# A nanobody against ketosteroid isomerase from Algimonas

Target sequence: MGDARFESYLVKTGTAIANHCRAGTEREGINTLYHADCFSVEAHDGPNGRESKGIDAMNGKHDWWESAFEEHKVVTKGPFFHAPNMFTLTFDMDVTERESGQRMQMSEVGLYTVDTDGKVIREQFFYAPTEA

Starting nanobody, numbered sequentially like the target: QVQLVESGGGLVQAGGSLRLSCAASGFFYSRFIYHWYRQAPGKEREWVAAIFNPEDTKHYADSVKGRFTISRDNAKNTVYLQMNSLKPEDTAVYYCNVKLPSPGGGGGGYWGQGTQVTVSA

This is the structural model for those sequences.
């Protein structure tokens, strides 16, 4: 269990989301633990801006990712809890882009906001620099 | 906002050369993949070449190896495709694409509007 200074809905949801990431069952986490009006904020502008809204948009991002990249290894650390209602995860990934065969290593931080019903209402991503 | 603008297309005789440019704006990240694709009328879009930032690792489809060279200028966020020894089968609209590899927050990539290359016999 996490630090007693944090609300049980936060600790429960943060732990469940982290476990889904470790198990490769992120879609199950999205479909069961996200608020219907959730939104995602990207580290950079994408084709449709930085924000995506709703469960269908979250699943669409995963559809794209799976079609474009092969994951060889993902290491998830956390959850790291932040008052009053947030947690972070870190991801270290080893992937190949399917089209080119380019293999790459990358790191990402996800910041998640949880409502009192235990639903993720916001996620925001930050990319770790990879420059030498 | 991310924008990709291709240029440098045109009409050229077989055996000739063209250099395509893809100017990208709105990028400030250190790790991404540029691609060139092409699509001839009535055919599926075909991958041509890729360059990985920051290592400058380059990849080519078999049909263009030895004739095409991909390169980039990071200071200008511009990617180039030098096309030599052009053949009529290289005739297509050429598209620039960039992928930002992020599963939890990345987009599906971004596409330019394309530039026409026509190679006459």
């Amino acid at each position: 269990m996490g630090d007693a200074r944090f609300e049980s809905y936060l600790v429960k949801t943060g732990t469940a989301i982290a476990n889904h990431c470790r198990a490769g069952t992120e879609r199950e986490g999205i479909n069961t633990l996200y608020h219907a009006d959730c939104f995602s904020v990207e580290a950079h502008d994408g084709p449709n801006g930085r924000e995506s809204k709703g469960i269908d948009a979250m699943n669409g991002k995963h559809d794209w990712w799976e079609s474009a990249f092969e994951e060889h290894k993902v290491v998830t650390k956390g959850p790291f809890f932040h008052a009053p209602n947030m947690f972070t995860l870190t991801f270290d990934m080893d992937v190949t882009e399917r089209e080119s065969g380019q293999r790459m290593q990358m790191s990402e931080v996800g910041l998640y906001t949880v409502d009192t019903d235990g639903k993720v209402i916001r996620e925001q991503f930050f990319y770790a620099p990879t420059e030498a | 906002q991310v924008q990709l603008v291709e240029s440098g297309g045109g009409l050229v005789q077989a055996g000739g050369s063209l250099r395509l440019s893809c100017a990208a704006s709105g990028f400030f990240y250190s790790r991404f993949i540029y691609h060139w694709y092409r699509q001839a009328p009535g055919k599926e879009r075909e991958w041509v070449a890729a360059i990985f930032n920051p290592e400058d690792t380059k990849h080519y489809a078999d049909s263009v190896k030895g004739r095409f060279t991909i390169s980039r200028d990071n200071a200008k966020n511009t990617v180039y495709l030098q096309m030599n020894s052009l053949k009529p089968e290289d005739t297509a609209v050429y598209y620039c694409n960039v992928k930002l590899p992020s599963p939890g927050g990345g987009g599906g990539g971004y596409w330019g509007q394309g530039t026409q290359v026509t190679v006459s016999a």

All structures and binding outcomes here are computed predictions, not measurements.

## Step 1: F52L/S102G

The F52L/S102G mutant should bind the target far less avidly than the parent, here the starting nanobody. In the parent, Phe52 in CDR2 rests against target Gln102 and Met104, while Ser102 in CDR3 hydrogen-bonds to target Glu108 and Tyr127. The mutant cannot be placed reliably on the target, so its contacts are unknown and neither replacement can be singled out. Both are dropped.

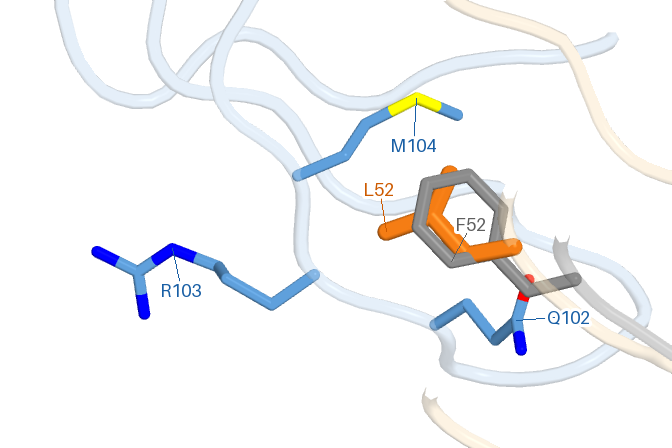
F52L near target Gln102, Arg103 and Met104, with the old side chain gray, the new one orange and target residues blue. These views use one predicted model apiece and draw its polar contacts as dashes; the description keeps to bonds found in a majority of the models.

## Step 2: F52L

When F52L is modeled alone, the complex is destabilized. Leucine still reaches target Gln102 and Met104, but probably covers them less well than a flat aromatic ring. Elsewhere, binder Tyr29 loses its contact with target Tyr127, and binder Ser102 its hydrogen bond to that residue. Phe52 stays.

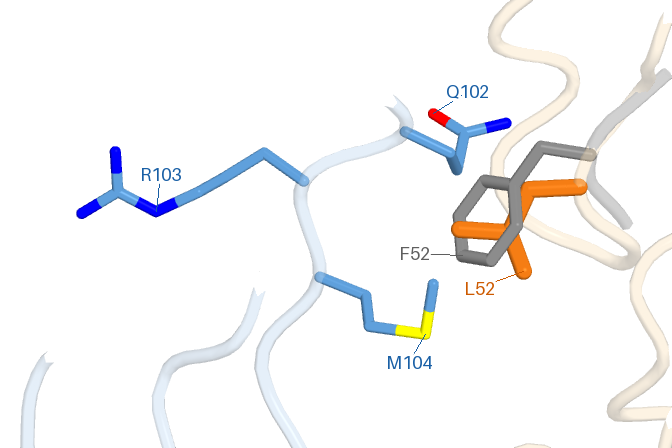
F52L beside target Gln102, Arg103 and Met104.

## Step 3: S30G/P103R

The model suggests that S30G/P103R leaves affinity higher than before. Position 30 in CDR1 only brushes the target around Thr130, as either serine or glycine. In CDR3, Arg103 keeps proline's contacts with target Trp65 and Met93, and adds salt bridges to Glu26 and Glu71 and a backbone hydrogen bond to Glu108.

Arginine suits such a site, since its long stem can lie along nonpolar groups while its charged tip reaches acids. That is a plausible explanation, although this step cannot separate the two replacements. The double mutant becomes the parent.

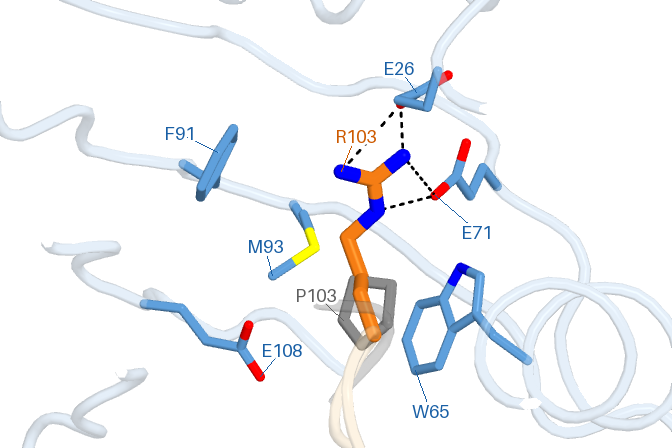
P103R among target Glu26, Trp65, Glu71, Met93 and Glu108.

## Step 4: G105S

The G105S mutant should bind about as well as the parent. Gly105 in CDR3 grazes target Glu42 and Trp64, whereas serine settles against Glu42 and Phe125. The closer contact brings no clear predicted benefit, and glycine is retained.

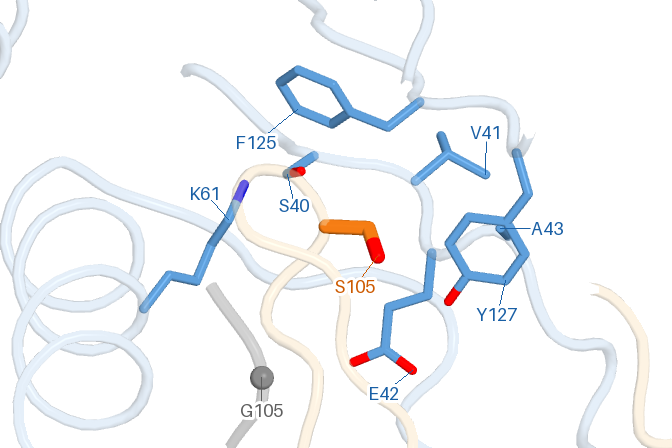
G105S near target Glu42, Lys61 and Phe125, with the old binder laid onto the new pose.

## Step 5: S102G

When S102G is modeled, the complex is essentially unaffected. Glycine gives up serine's hydrogen bonds to target Glu108 and Tyr127 and makes only glancing contacts. Those bonds appear dispensable in this parent, perhaps because neighboring binder Arg103 holds the loop in place. With nothing gained, Ser102 remains.

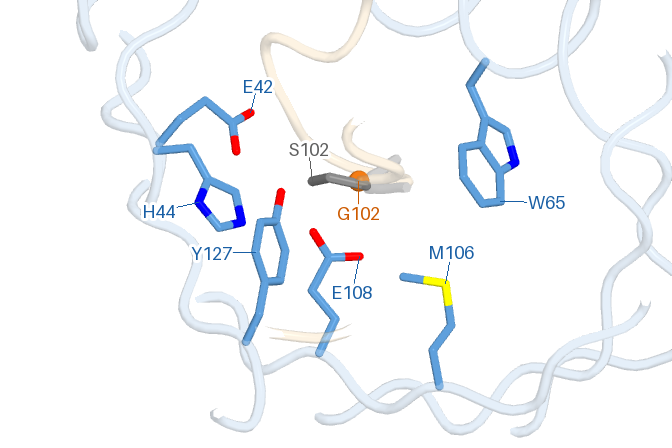
S102G near target Trp65, Met106, Glu108 and Tyr127.

## Step 6: H59Y

The model suggests that H59Y leaves affinity much lower than before. His59 in CDR2 lies against target Ser100 and Gln102, hydrogen-bonding to the backbone of the first and also to the second. Tyrosine keeps all of this except the bond to Ser100.

Distant contacts also disappear, including binder Pro54 with target Thr130 and binder Pro101 with target Met104. The larger ring may shift the whole nanobody, since the local change hardly explains so large a fall. The parent keeps histidine.

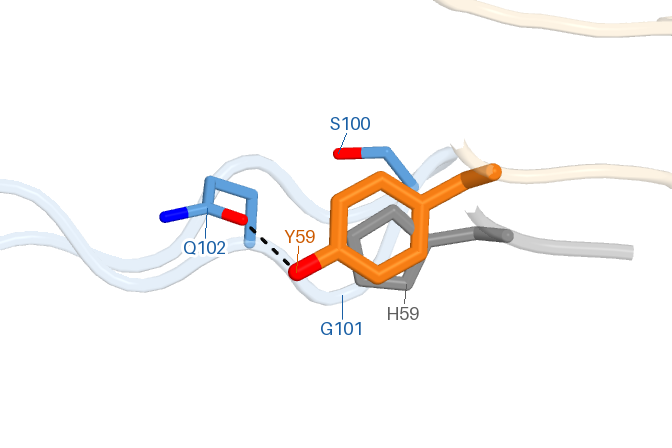
H59Y beside target Ser100, Gly101 and Gln102.

## Step 7: P54V

The P54V mutant should bind much as the parent does. Pro54 in CDR2 touches target Thr130, while valine finds no lasting partner. New contacts may compensate: binder Tyr29 meets target Pro129, and binder Gly30 forms a backbone hydrogen bond with target Ala128. The replacement is not carried forward.

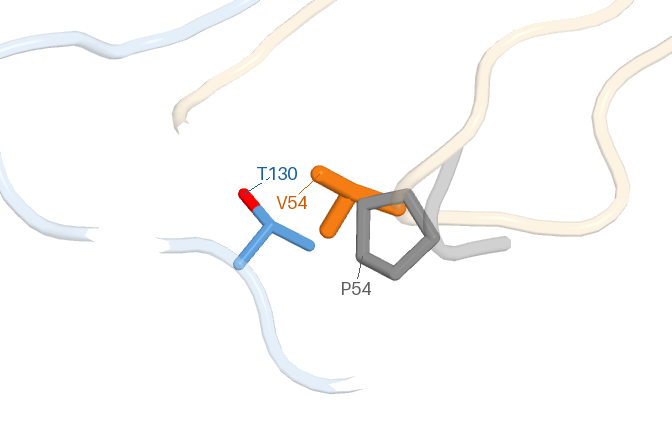
P54V near target Thr130.

## Step 8: G109S

When G109S is modeled, the complex is stabilized. Gly109 in CDR3 skims target Pro47 and Trp64, and serine skims only Trp64, while binder Phe28 gains contact with target His44. These small changes do not readily explain the result. One possibility is that serine restrains a glycine-rich loop, reducing the entropy lost on binding. Ser109 joins the parent.

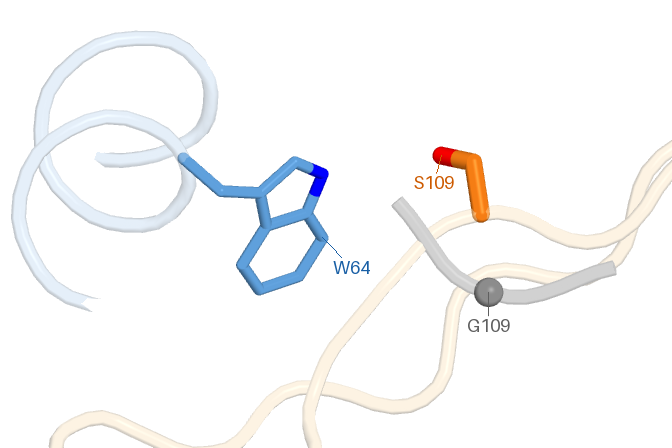
G109S next to target Trp64.

## Step 9: P101V

The model suggests that P101V raises affinity above the parent's. Pro101 in CDR3 sits against target Phe69, Met104 and Met106. Valine keeps Phe69 and Met106 and exchanges Met104 for Trp65, while binder Lys99 moves from target Phe69 to Ala68.

A compact, branched hydrocarbon seems to fit this aromatic and methionine-lined patch well. The predicted gain comes even though binder His59 loses its bond to target Ser100, so that bond is unlikely to be essential. Val101 is carried forward.

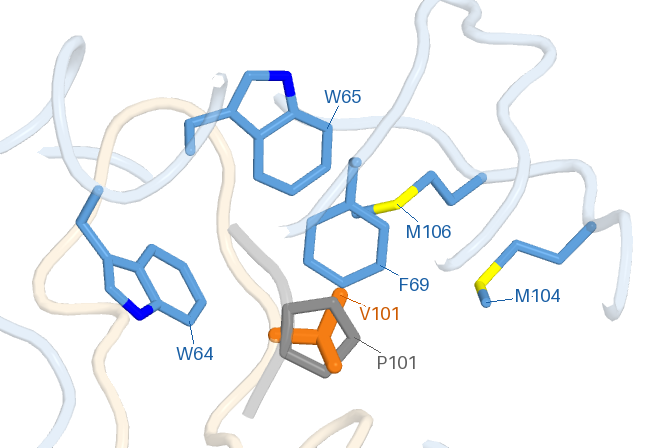
P101V among target Trp64, Trp65, Phe69, Met104 and Met106.

## Step 10: G105S

The G105S mutant should bind less avidly than the parent, which now carries Val101 and Ser109. Serine hydrogen-bonds to target Glu42, which glycine only grazed. However, binder Ile33 loses target Phe69, and binder Phe52 loses target Glu97 and Ser100.

The same replacement was neutral in step 4, so its effect depends on context. The altered loop may now be unable to accept a side chain here without disturbing other contacts. Gly105 stays.

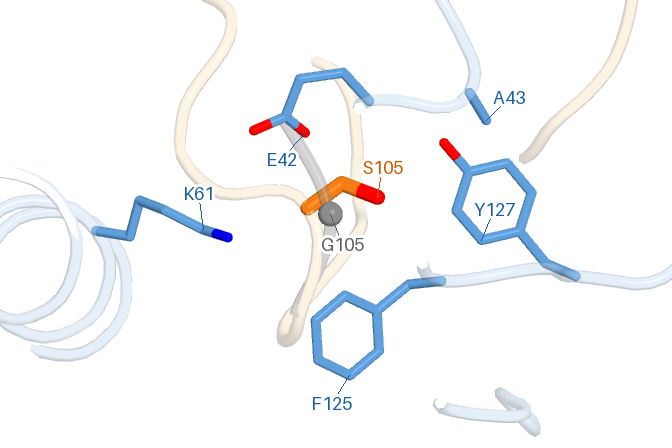
G105S near target Glu42, Lys61 and Phe125.

## Step 11: G30D/I33N

When G30D/I33N is modeled, the complex is severely destabilized. Both positions lie in CDR1, where Gly30 lightly touches target Thr130 and Ile33 lies against target Phe69 and Glu97. No dependable binding pose emerges for the mutant. Asparagine may be too polar beside Phe69, or aspartate unwelcome on an acidic target, but the effects cannot be separated. Neither is kept.

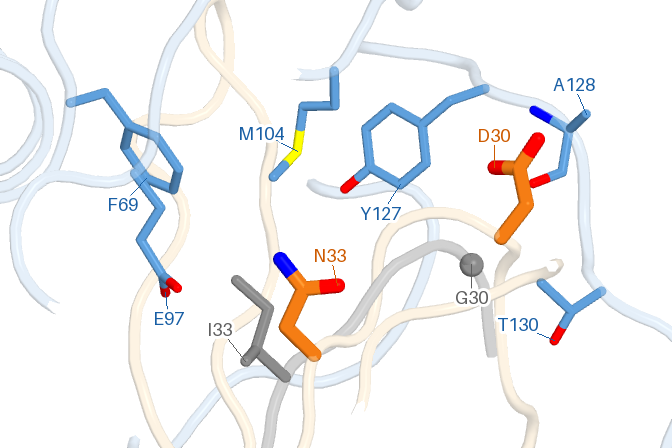
I33N and G30D near target Phe69, Glu97, Met104 and Thr130.

## Step 12: T57S/G105S

The model suggests that T57S/G105S lowers affinity. In CDR2, Ser57 preserves threonine's hydrogen bond to target Gln102 but, lacking the methyl group, no longer nestles against it. Ser105 makes only faint contact with target Glu42 and Lys61. Because G105S alone is already unfavorable in this parent, the loss cannot be assigned to T57S. The parent is unchanged.

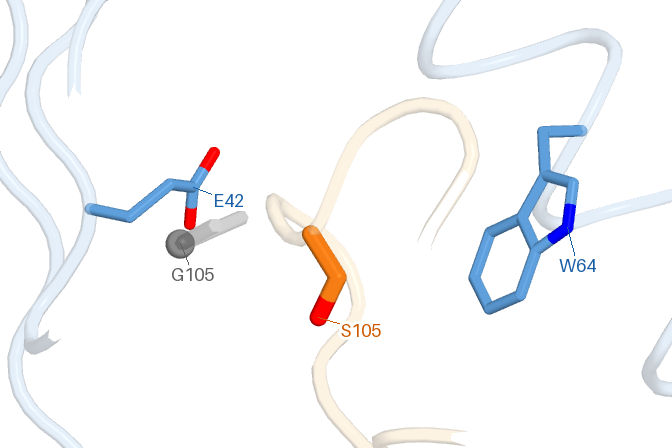
G105S near target Glu42 and Trp64, with the old binder laid onto the new pose.

## Step 13: R103N

The R103N mutant should bind far more weakly than the parent, and the model finds no trustworthy pose for it. Asparagine is short and neutral, so it cannot reproduce arginine's salt bridges to target Glu26 and Glu71, and offers less surface to Trp65 and Met93. This lone replacement supports the inference that Arg103 anchors the loop. Arginine is retained.

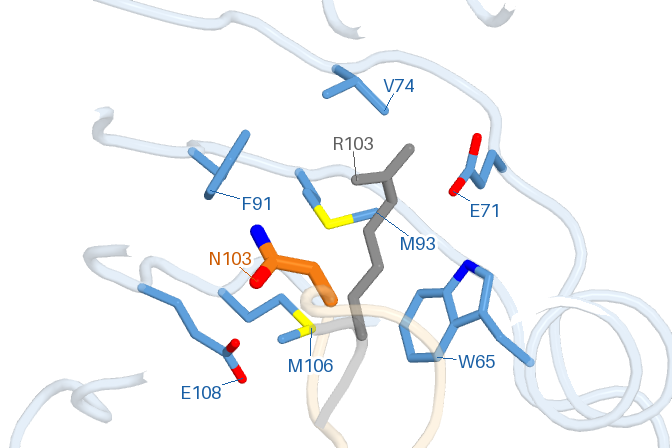
R103N among target Trp65, Glu71, Met93 and Glu108.

## Step 14: V101Y

When V101Y is modeled, the complex is strongly destabilized. Tyrosine touches target Phe69, Met104 and Met106, but loses valine's contact with Trp65. Binder Ile33 also parts from target Phe69, and binder Thr57 loses its hydrogen bond to target Gln102.

Proline touched the same residues as tyrosine without such a penalty, so bulk is the likelier problem: the ring may push the surfaces apart. Val101 remains.

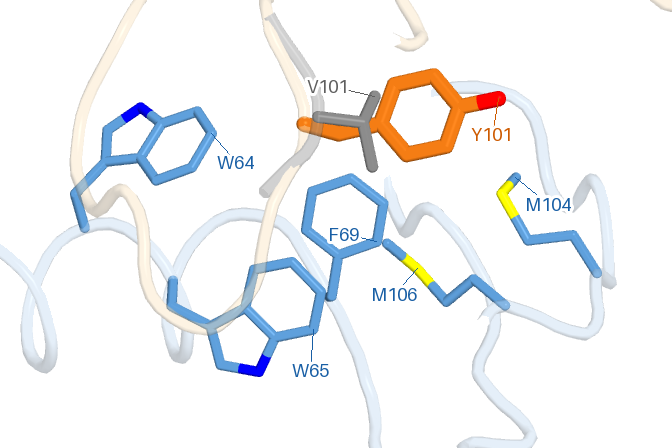
V101Y among target Trp65, Phe69, Met104 and Met106.

## Step 15: S102A/G105L

The model suggests that S102A/G105L leaves affinity lower than before. Ala102 still touches target Tyr127 but cannot make serine's hydrogen bond to Glu108. Leu105 presses a nonpolar side chain against the charged target Glu42, where glycine made little contact. Earlier steps make position 105 the likelier cause, though neither replacement is tested alone. Both are discarded.

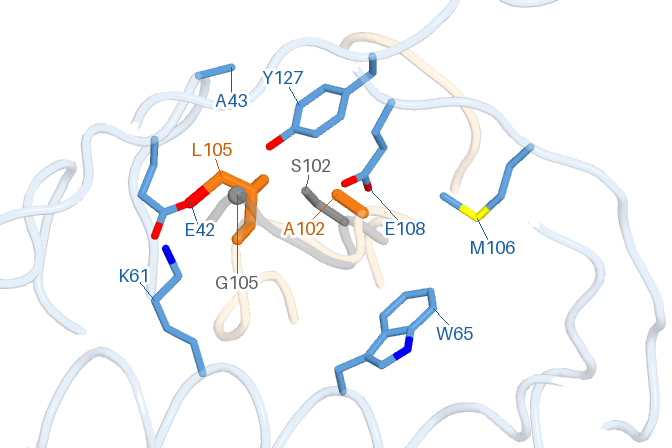
G105L and S102A near target Glu42, Lys61, Glu108 and Tyr127.

## Step 16: R103V/S109G

The R103V/S109G mutant should bind much less avidly than the parent. Val103 contacts target Phe91, Met93 and Glu108 and keeps the backbone hydrogen bond to Glu108, but loses Trp65 and the salt bridges to Glu26 and Glu71. Gly109 gives up a hydrogen bond to target Trp64 that serine makes in this parent. Both changes remove residues favored in earlier steps, and their shares of the loss are unknown. Neither is adopted.

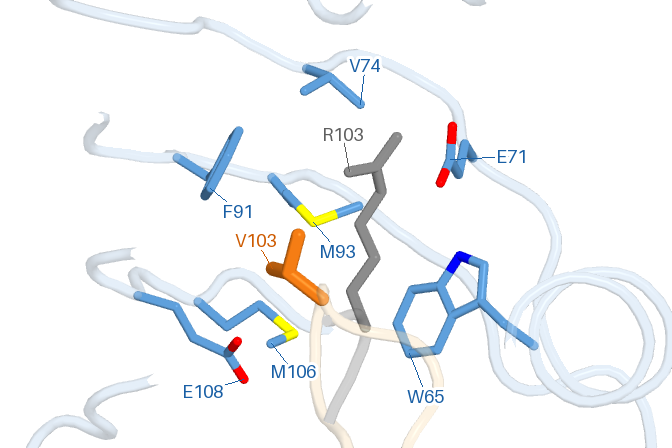
R103V among target Trp65, Glu71, Phe91, Met93 and Glu108.

## The final design

The best design carries S30G/P101V/P103R/G109S. It is predicted to bind far better than the starting nanobody, with a confidently modeled interface.

Final sequence: QVQLVESGGGLVQAGGSLRLSCAASGFFYGRFIYHWYRQAPGKEREWVAAIFNPEDTKHYADSVKGRFTISRDNAKNTVYLQMNSLKPEDTAVYYCNVKLVSRGGGGGSYWGQGTQVTVSA

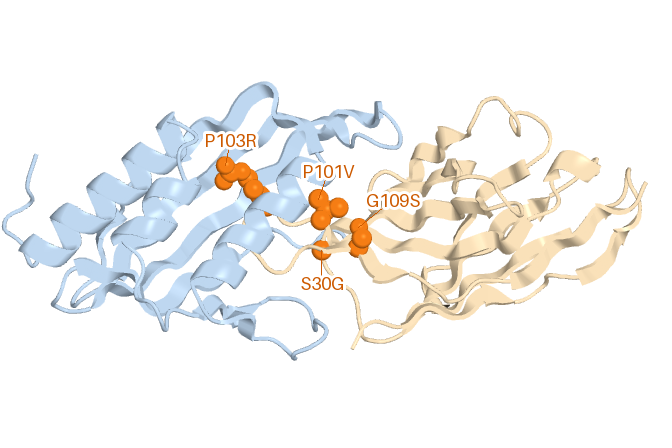
The final complex, with the target pale blue, the binder pale orange and side chains that differ from the start as orange spheres.

## What this target wants from a binder

The predictions favor a CDR3 that combines positive charge with compact nonpolar contact. Binder position 103 is best served by arginine, which spans target Trp65 and Met93 to reach Glu26 and Glu71. Position 101 prefers a small hydrophobic residue, valine, against target Trp65, Phe69 and Met106. Serine is favored at 109, beside target Trp64, and glycine is safest at 105.

In CDR2, the predictions favor aromatic Phe52 over target Gln102 and Met104, and His59 against target Ser100 and Gln102. Binder Ile33 supplies nonpolar contact with target Phe69, though it is never varied alone. Binder His35 and Lys99 pair with target Glu97, and framework Tyr37 and Trp47 meet target Glu99. These contacts persist from start to finish, but their importance is untested. Binder positions 54 and 102 appear more forgiving.

The models argue against short, neutral residues at 103, tyrosine at 59 or 101, leucine at 52, and aspartate at 30 combined with asparagine at 33. They also disfavor a side chain at 105 once Val101 and Ser109 are in place, even one that adds a hydrogen bond.